Fitting a two-helix minibinder to the strands of a QdtA cupin domain

The exposed face of a beta sheet poses an awkward chemical problem. Greasy side chains that favor burial lie beside charges and backbone groups that need a polar partner if they lose their water. Our target, the sugar 3,4-ketoisomerase QdtA cupin domain-containing protein from an Actinomycetes bacterium, offers such a mixture. The structures and binding effects here are all computed rather than measured, and may be mistaken.

Target sequence: MKPTQVVVMIDDDAARGRLVATELTTMPFPVKRLFFVSAPGHPVTRGGHVTTCEELVCLISGSALIRTSVMHEHVVQTTEHLLSRAGDSCVLSEGTFIEYELQTPTSEILVFASDTYQPLRSERIPSDD

Starting binder, 63 residues: SEEELTRRGREAFLAHLRAKEPELNRLKAKVSPAEAARLDRSFILEGAEEYRRARGEDAPPDQ

Co-folded model of the target and the binder:
Amino acid sequence: MKPTQVVVMIDDDAARGRLVATELTTMPFPVKRLFFVSAPGHPVTRGGHVTTCEELVCLISGSALIRTSVMHEHVVQTTEHLLSRAGDSCVLSEGTFIEYELQTPTSEILVFASDTYQPLRSERIPSDD
Amino acid sequence: SEEELTRRGREAFLAHLRAKEPELNRLKAKVSPAEAARLDRSFILEGAEEYRRARGEDAPPDQ
Repeated sequence: MKPTQVVVMIDDDAARGRLVATELTTMPFPVKRLFFVSAPGHPVTRGGHVTTCEELVCLISGSALIRTSVMHEHVVQTTEHLLSRAGDSCVLSEGTFIEYELQTPTSEILVFASDTYQPLRSERIPSDD
Repeated sequence: SEEELTRRGREAFLAHLRAKEPELNRLKAKVSPAEAARLDRSFILEGAEEYRRARGEDAPPDQ
């Protein structure tokens, strides 16, 4: 599925700058947290974690490929969501492995989350057990 | 390079999960749907750990 629902409005004007707006009541879940992820002057892939809640990922500028992986029935299913126009969005469920590929030097996404920050508990089991 | 690290991470993620899919599916056939969902989440989390290990990352991911 290609989730390109318009929930976040972006008005970007070279002369006047950018306005990013959303009515929180239009979000597909109650929002408790938001954060930006911005490229550092070159493309970069970030993420590499499993979501702990619902998320809506919105492109603010540039281009981003959101790669998601879930167990679906009996196989790992990987889906790519190309966000290529400002305001393009996709919705992620809890338990989804995600990567955010910021494809240009100035790409930026805004992420809304349904819960507060939950630090990942990395319980690495030593391989020599 | 960043591209190489990403490729290594993704390869490690998929390799881990593919290697464990048969055992996971055998276990899921023996348990309730709720427990099967928990097993799925645990296996995805294991894959995410392999992804980060292959990239040399010990810090929490971006959130």

The binder lays two helices and a tail across the site. Each trial alters the best design so far, the parent, and is compared with it. Replaced residues always belong to the binder, and the residues they touch belong to the target.

Trial 1 makes E57L in the tail, where the glutamate has no lasting contact with the target. The binder's predicted grip stays about as it was, and the parent is kept. Leucine finds no partner either, so it presumably has nothing to bury itself against.

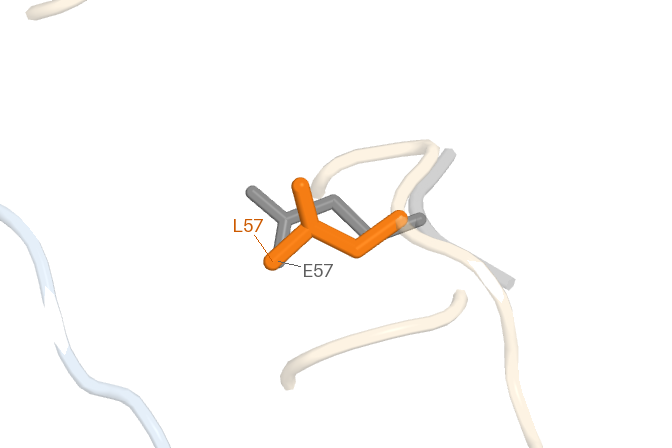
E57L, with no target residue near enough to draw; close-ups show old side chains in gray, new ones in orange and target residues in blue. Here and below, any dashes link polar atoms that lie close in one sampled model; the text goes by what most predictions agree on, which may be fewer bonds.

Trial 2 is L17V+I44L+Q63H. L17 in the first helix touches V76, I44 in the second lies against V50, V70 and M71, and Q63 in the tail meets F35, H49 and Y117 while its backbone bonds to R33. Probably, these replacements leave the binder holding on more tightly, and this becomes the parent. V17 keeps V76, L44 keeps only M71, and H63 keeps the backbone bond. The binder's T6 gains a hydrogen bond to T45, but the contacts don't reveal which replacement helps.

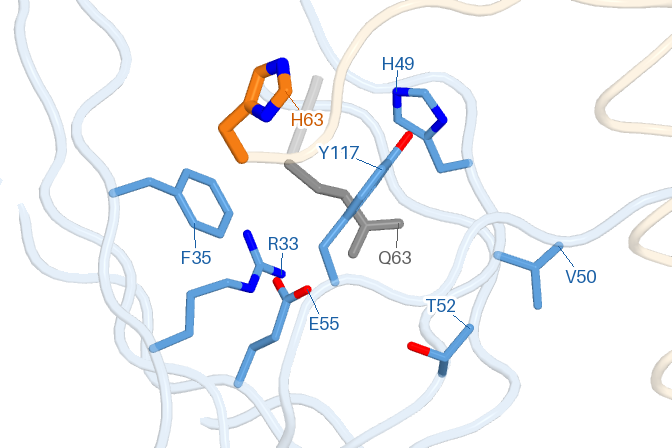
Q63H with target residues R33, F35, H49 and Y117.

Trial 3 is F13S+E21R+E46A. On the first helix, F13 rests on S69 and F97, and E21 touches V75 and bonds to the backbone of V76. On the second, E46 bonds to the backbone of I125. The result is predicted to be a far poorer binder than the parent. It cannot be placed reliably on the target, so any explanation is tentative, though stripping an aromatic ring and altering two hydrogen-bonding acids could well unseat it.

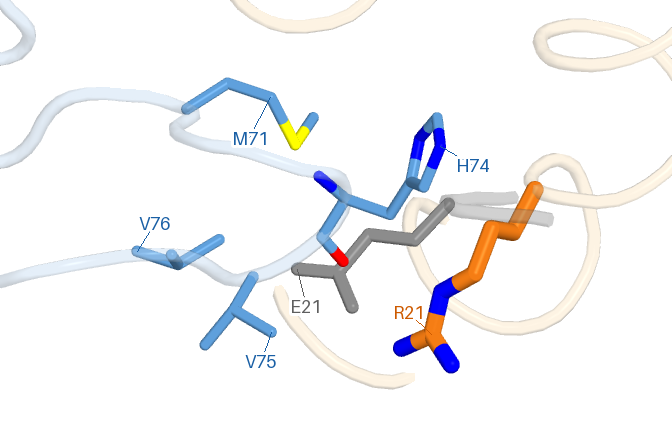
E21R with target residues M71, H74, V75 and V76.

Trial 4 makes L44Y, at the leucine touching M71. Predicted binding drops steeply, and again no trustworthy arrangement emerges. This time one replacement is responsible. Tyrosine's rigid ring and hydroxyl may be hard to accommodate in a largely nonpolar spot.

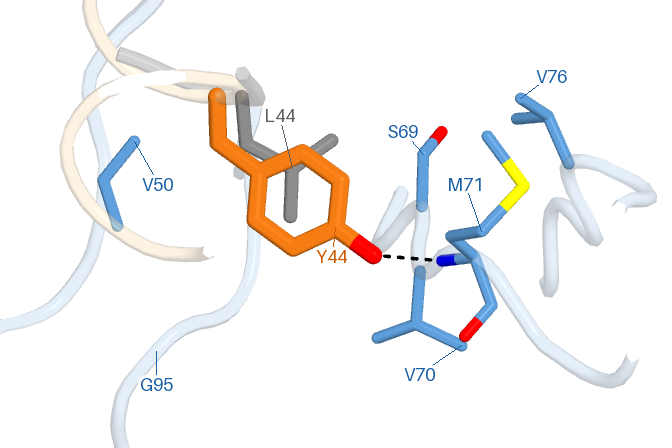
L44Y with target residues V50, S69, V70, M71 and V76.

Trial 5 is L39M+L44F+L45M, all in the second helix. L39 grazes I125, L44 touches M71, and L45 meets V50, L120 and S122. With these changes, binding would probably be compromised. M39 has no lasting partner and M45 loses S122, while F44 spreads across V50, S69, V70, M71, V76 and F97. Elsewhere, hydrogen bonds from the binder's T6 and R55 to T45 vanish. The ring may win its contacts by shifting the rest of the binder.

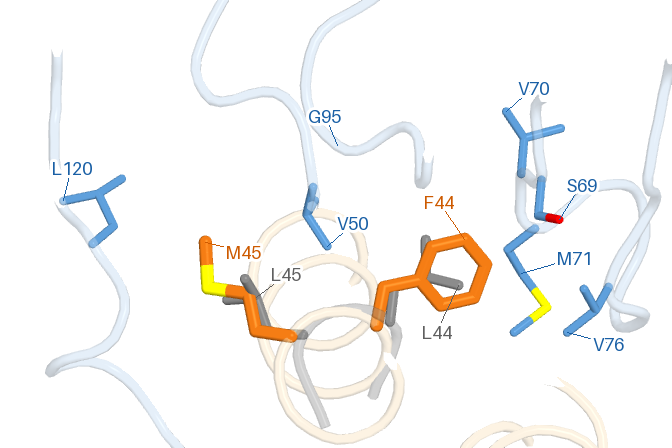
L44F+L45M with target residues V50, V70, M71 and L120.

Trial 6 is F13Y+D40Y+L44E. F13 sits on S69 and F97, while D40 and L44 both touch M71. The modelled grip loosens greatly. The tyrosines keep the old partners, but E44 trades nonpolar contact for a bond to M71's backbone, and the binder's E21 and N25 lose their bonds to the target backbone. Putting a charge near valines and a methionine is one plausible cost.

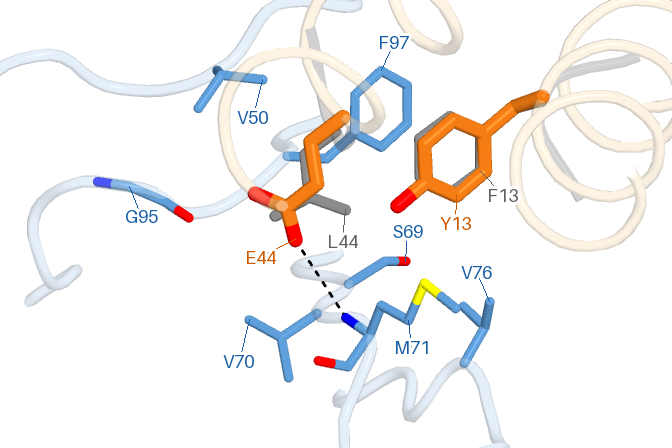
L44E+F13Y with target residues V50, S69, M71 and F97.

Trial 7 is L14I+E21Y+K28Y, along the first helix. L14 brushes V76 and T78, E21 holds V75 and the V76 backbone, and K28 has no settled partner. These replacements probably leave the binder far less tightly bound. I14 meets V76 and both tyrosines lean on H74, but the bonds from binder positions 21 and 25 to the target backbone are gone. Ring contacts seem a poor substitute here.

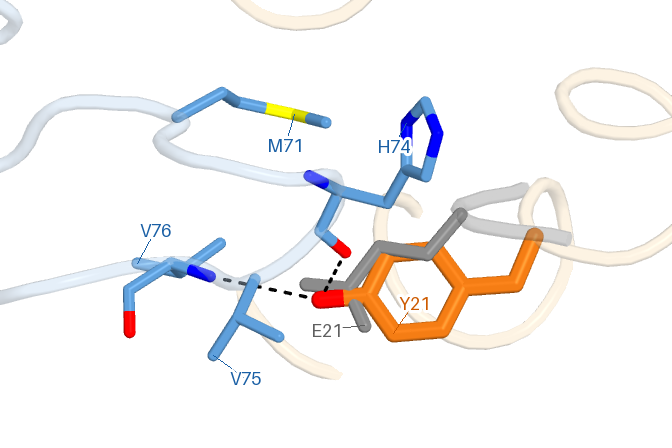
E21Y with target residues M71, H74, V75 and V76.

Trial 8 makes P60A in the tail, where the proline just reaches H49. Relative to the parent, this is predicted to be a roughly equivalent binder, so the proline stays. Alanine makes no lasting contact, and the binder's H63 picks up H49, perhaps offsetting a small loss.

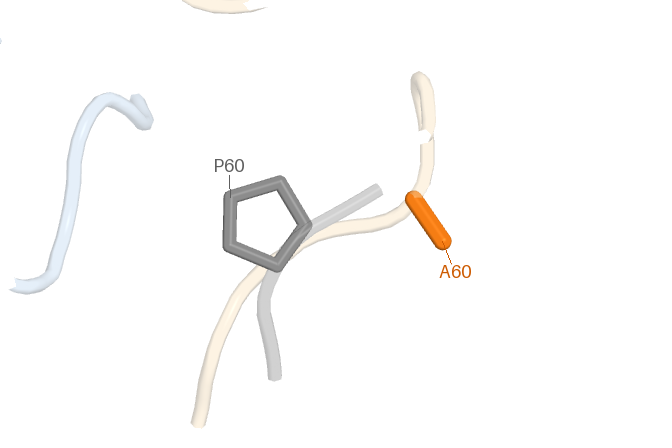
P60A, with the old binder laid onto the new pose and no target residue near enough to draw.

Trial 9 makes E21Q, at the glutamate that touches V75 and bonds to the V76 backbone. Computed binding rises, and the replacement is carried forward. Q21 touches M71 and bonds to the backbone of H74 instead. An amide is about the size of the acid but is uncharged and can donate hydrogen bonds, which probably suits backbone carbonyls in nonpolar surroundings.

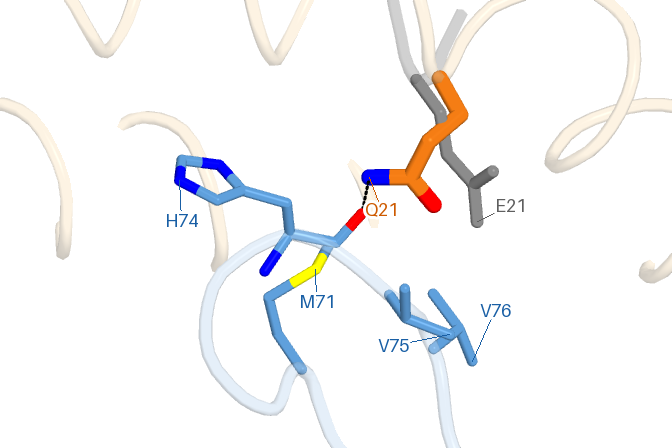
E21Q with target residues M71, H74, V75 and V76.

Trial 10 is L45E+E49Q+H63F. L45 touches V50 and S122, and the binder's E49 has no regular partner. In this parent, H63 lies among R33, F35, H49 and Y117, with its backbone bonded to R33. Binding would probably be little affected, and the parent stands. E45 still reaches V50, Q49 stays free, and F63 meets F35, H49 and Y100, moving its backbone bond to H49. Both sites appear tolerant, although opposing effects could cancel.

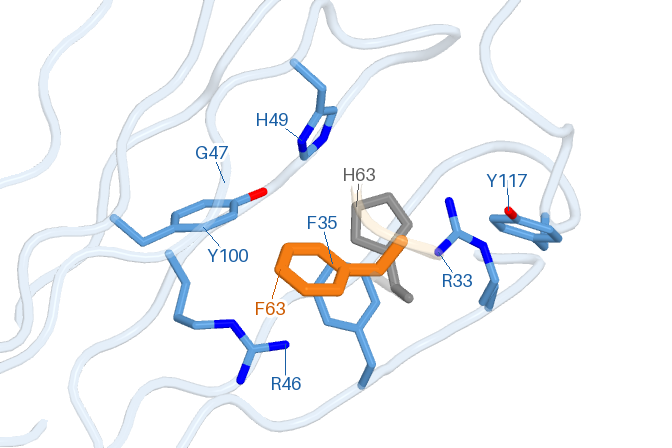
H63F with target residues R33, F35, H49, Y100 and Y117.

Trial 11 is E2L+E23H+K28R, on the first helix. E2 touches V44 and bonds to the T45 backbone, E23 sits near the like-charged D128, and K28 now bonds to the E73 backbone. The predicted grip weakens. L2 lies against P43, V44 and T45, H23 reaches P126 through D128, and R28 switches to H74. These new contacts may not repay the lost bonds to T45 and E73.

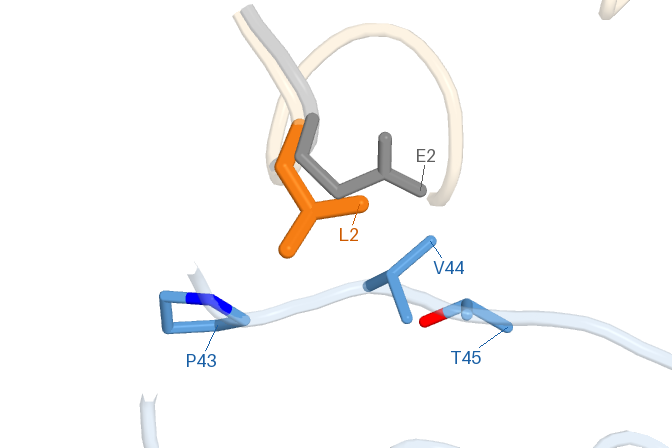
E2L with target residues P43, V44 and T45.

Trial 12 is F13M+D40Q+L45F. F13 now spans S69, V76 and F97, D40 touches M71, and L45 meets V50 and S122. In all likelihood, this leaves the binder much more weakly attached. M13 keeps only F97, Q40 skims M71 and E73, F45 keeps V50, and the binder's N25 loses its bond to the H74 backbone. A flexible methionine may cover the strands less well than a flat ring.

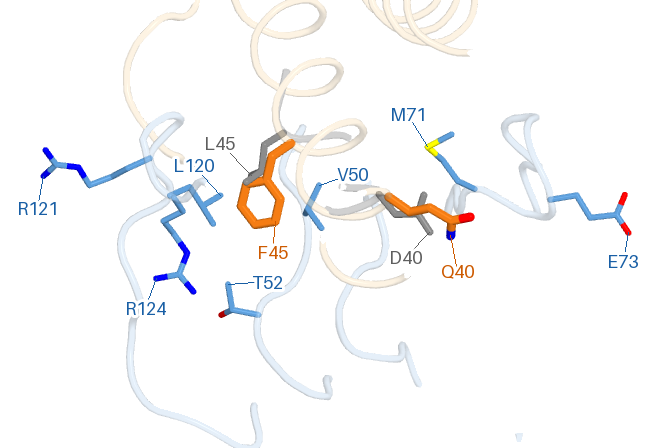
L45F+D40Q with target residues V50, M71, E73 and L120.

Trial 13 is E2V+V17F+H63P. E2 holds V44 and the T45 backbone, V17 touches V76, and H63 lies beside R33, F35, H49 and Y117. The combination is expected to make a far poorer binder. V2 touches P43 and V44 without the hydrogen bond. F17 reaches M71 as the binder's Q21 loses it, hinting at crowding. P63 keeps R33 and Y117 but loses the backbone bond to R33. Blame could lie with any of them.

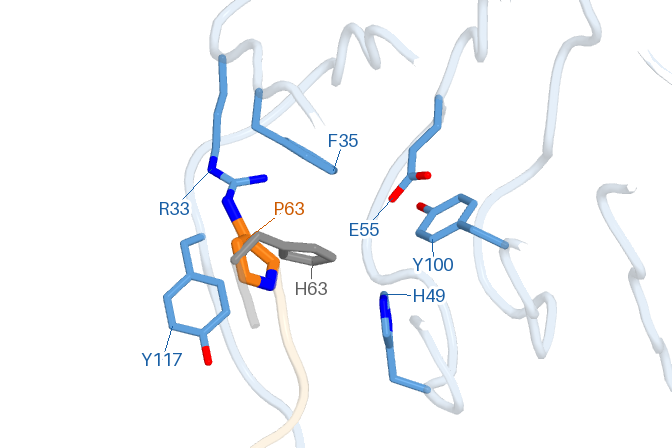
H63P with target residues R33, F35, H49 and Y117.

Trial 14 is E2Y+R55D+D62E. E2, which touches V44, and the second helix's R55 both bond to the T45 backbone, while D62 in the tail forms a salt bridge with R46. Modelled binding drops. Y2 moves to H42 and P43, D55 falls out of contact, and E62 only grazes R33. Losing the polar links to T45 and R46 is the likely cost. Even an acid that keeps its charge need not keep its salt bridge.

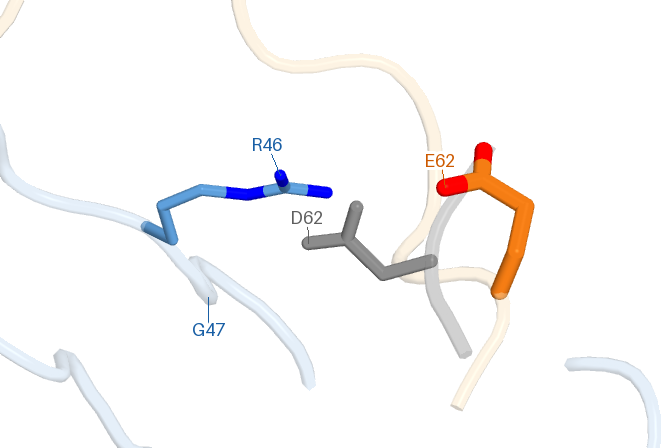
D62E with target residues R46 and G47.

Trial 15 is F13L+L45D+H63Q. F13 covers S69, V76 and F97, L45 touches V50 and S122, and H63 meets R33, F35, H49 and Y117. Were these made, binding would probably suffer. L13 retains only F97, D45 retains V50, and Q63 loses F35. The binder's N25 again lets go of the H74 backbone. Since an acid at 45 was tolerated in trial 10, the lost ring at 13 is the more tempting suspect.

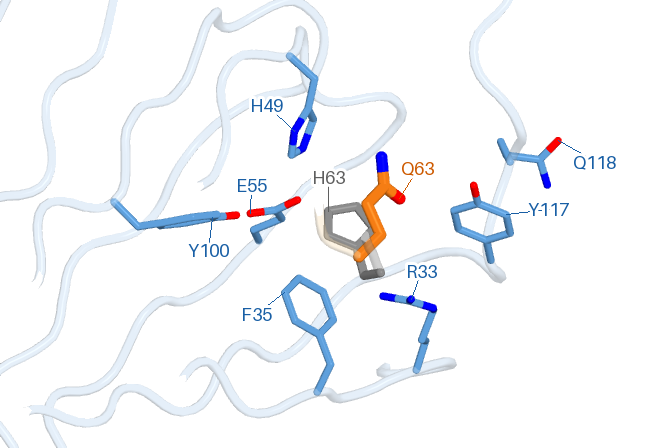
H63Q with target residues R33, F35, H49 and Y117.

Trial 16 is F13Y+L24K+S42A. F13 has its usual partners S69, V76 and F97, L24 in the same helix brushes M71, and S42 in the second skims R124 and P126. The computed grip slackens sharply. Y13 keeps only F97, K24 has no lasting contact, and A42 touches I125. The binder's Q21 loses both M71 and its bond to H74, so the added hydroxyl or charge may displace the first helix.

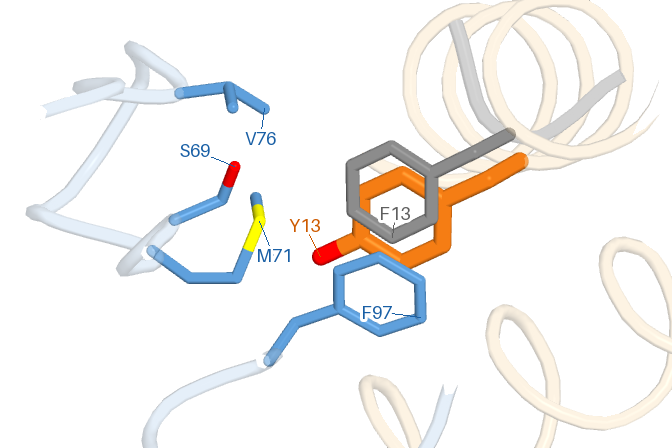
F13Y with target residues S69, M71, V76 and F97.

Trial 17 is F13E+Q21H+N25Y. F13 lies over S69, V76 and F97, Q21 touches M71, and both Q21 and N25 bond to the H74 backbone. This probably leaves the binder far less tightly bound, and its placement is too uncertain to read contacts from. A charge on the nonpolar patch and the loss of both amides are each plausible causes.

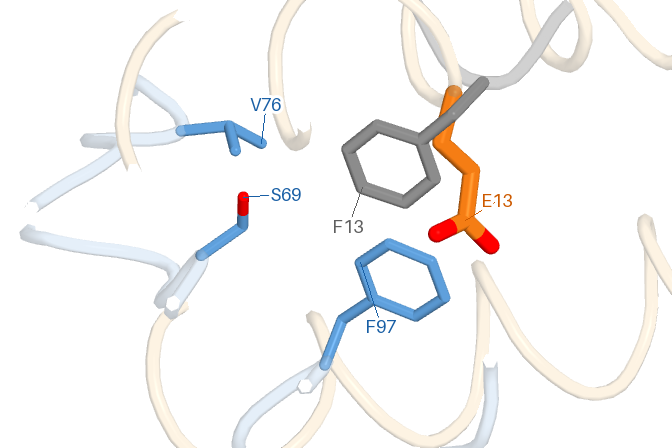
F13E, laid onto the parent's pose, with target residues S69, V76 and F97.

Trial 18 is T6V+L14E+L45V. T6 touches and hydrogen-bonds to T45, L14 has no settled partner in this parent, and L45 meets V50 and S122. Relative to the parent, this is predicted to be a better binder, and it is kept. V6 still touches T45, V45 keeps V50, and E14 just reaches R67. The binder's R10 gains a salt bridge with E101, and its R41 settles against E94. An acid near R67 may ease that arginine's repulsion of R10, though no replacement is tested alone.

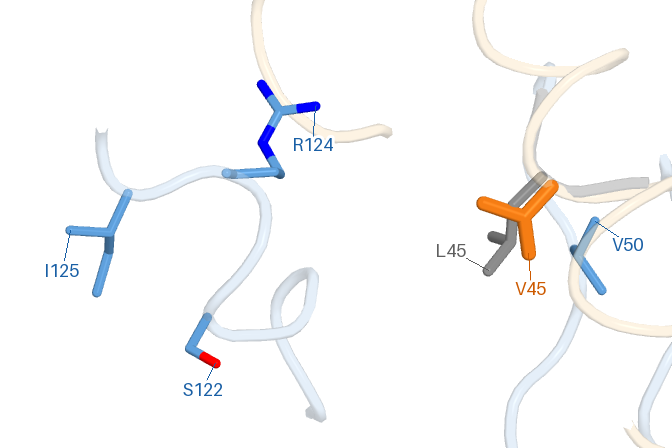
L45V with target residues V50, S122, R124 and I125.

That design is the best overall. It carries T6V+L14E+L17V+E21Q+I44L+L45V+Q63H and is predicted to bind far better than the start, with a confidently modelled interface.

Final binder: SEEELVRRGREAFEAHVRAKQPELNRLKAKVSPAEAARLDRSFLVEGAEEYRRARGEDAPPDH

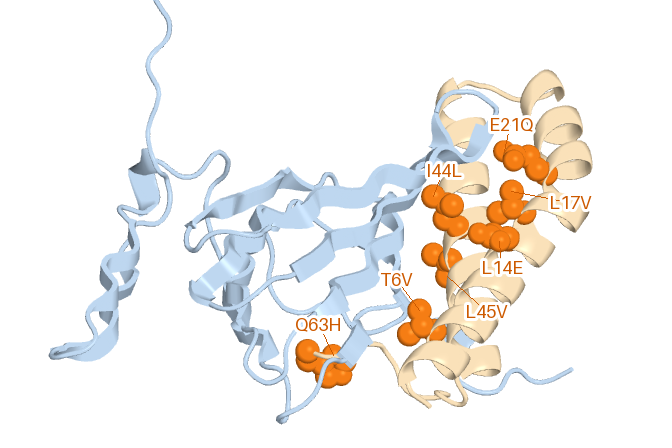
The final complex, with the target pale blue, the binder pale orange and side chains that differ from the start as orange spheres.

The predictions favor a nonpolar center of modest bulk. Binder position 13 seems best as phenylalanine over the target's S69, V76 and F97, since every variant replacing it fares worse, though always alongside other changes. Valines at 6, 17 and 45 suffice against T45, V76 and V50, while the binder's A48 and Y51 flank F97. Position 44 favors an aliphatic side chain, even though its leucine has no clear target contact in the final model. Tyrosine there is strongly disfavored, and phenylalanine and glutamate appear only in poorer designs.

Around that center, the predictions favor well-placed polar groups. The clearest is glutamine at binder position 21, which joins N25 in bonding to the target's H74 backbone. The binder's K28 holds the E73 backbone, and its E2 and R55 hold that of T45. Salt bridges join binder R10 to target E99 and E101, R41 to E94, and D62 to R46. Tail positions 57 and 60 appear to matter little. The trade to avoid, on these predictions, is giving up hydrogen bonds to the target's backbone for larger or greasier side chains that merely touch more of it.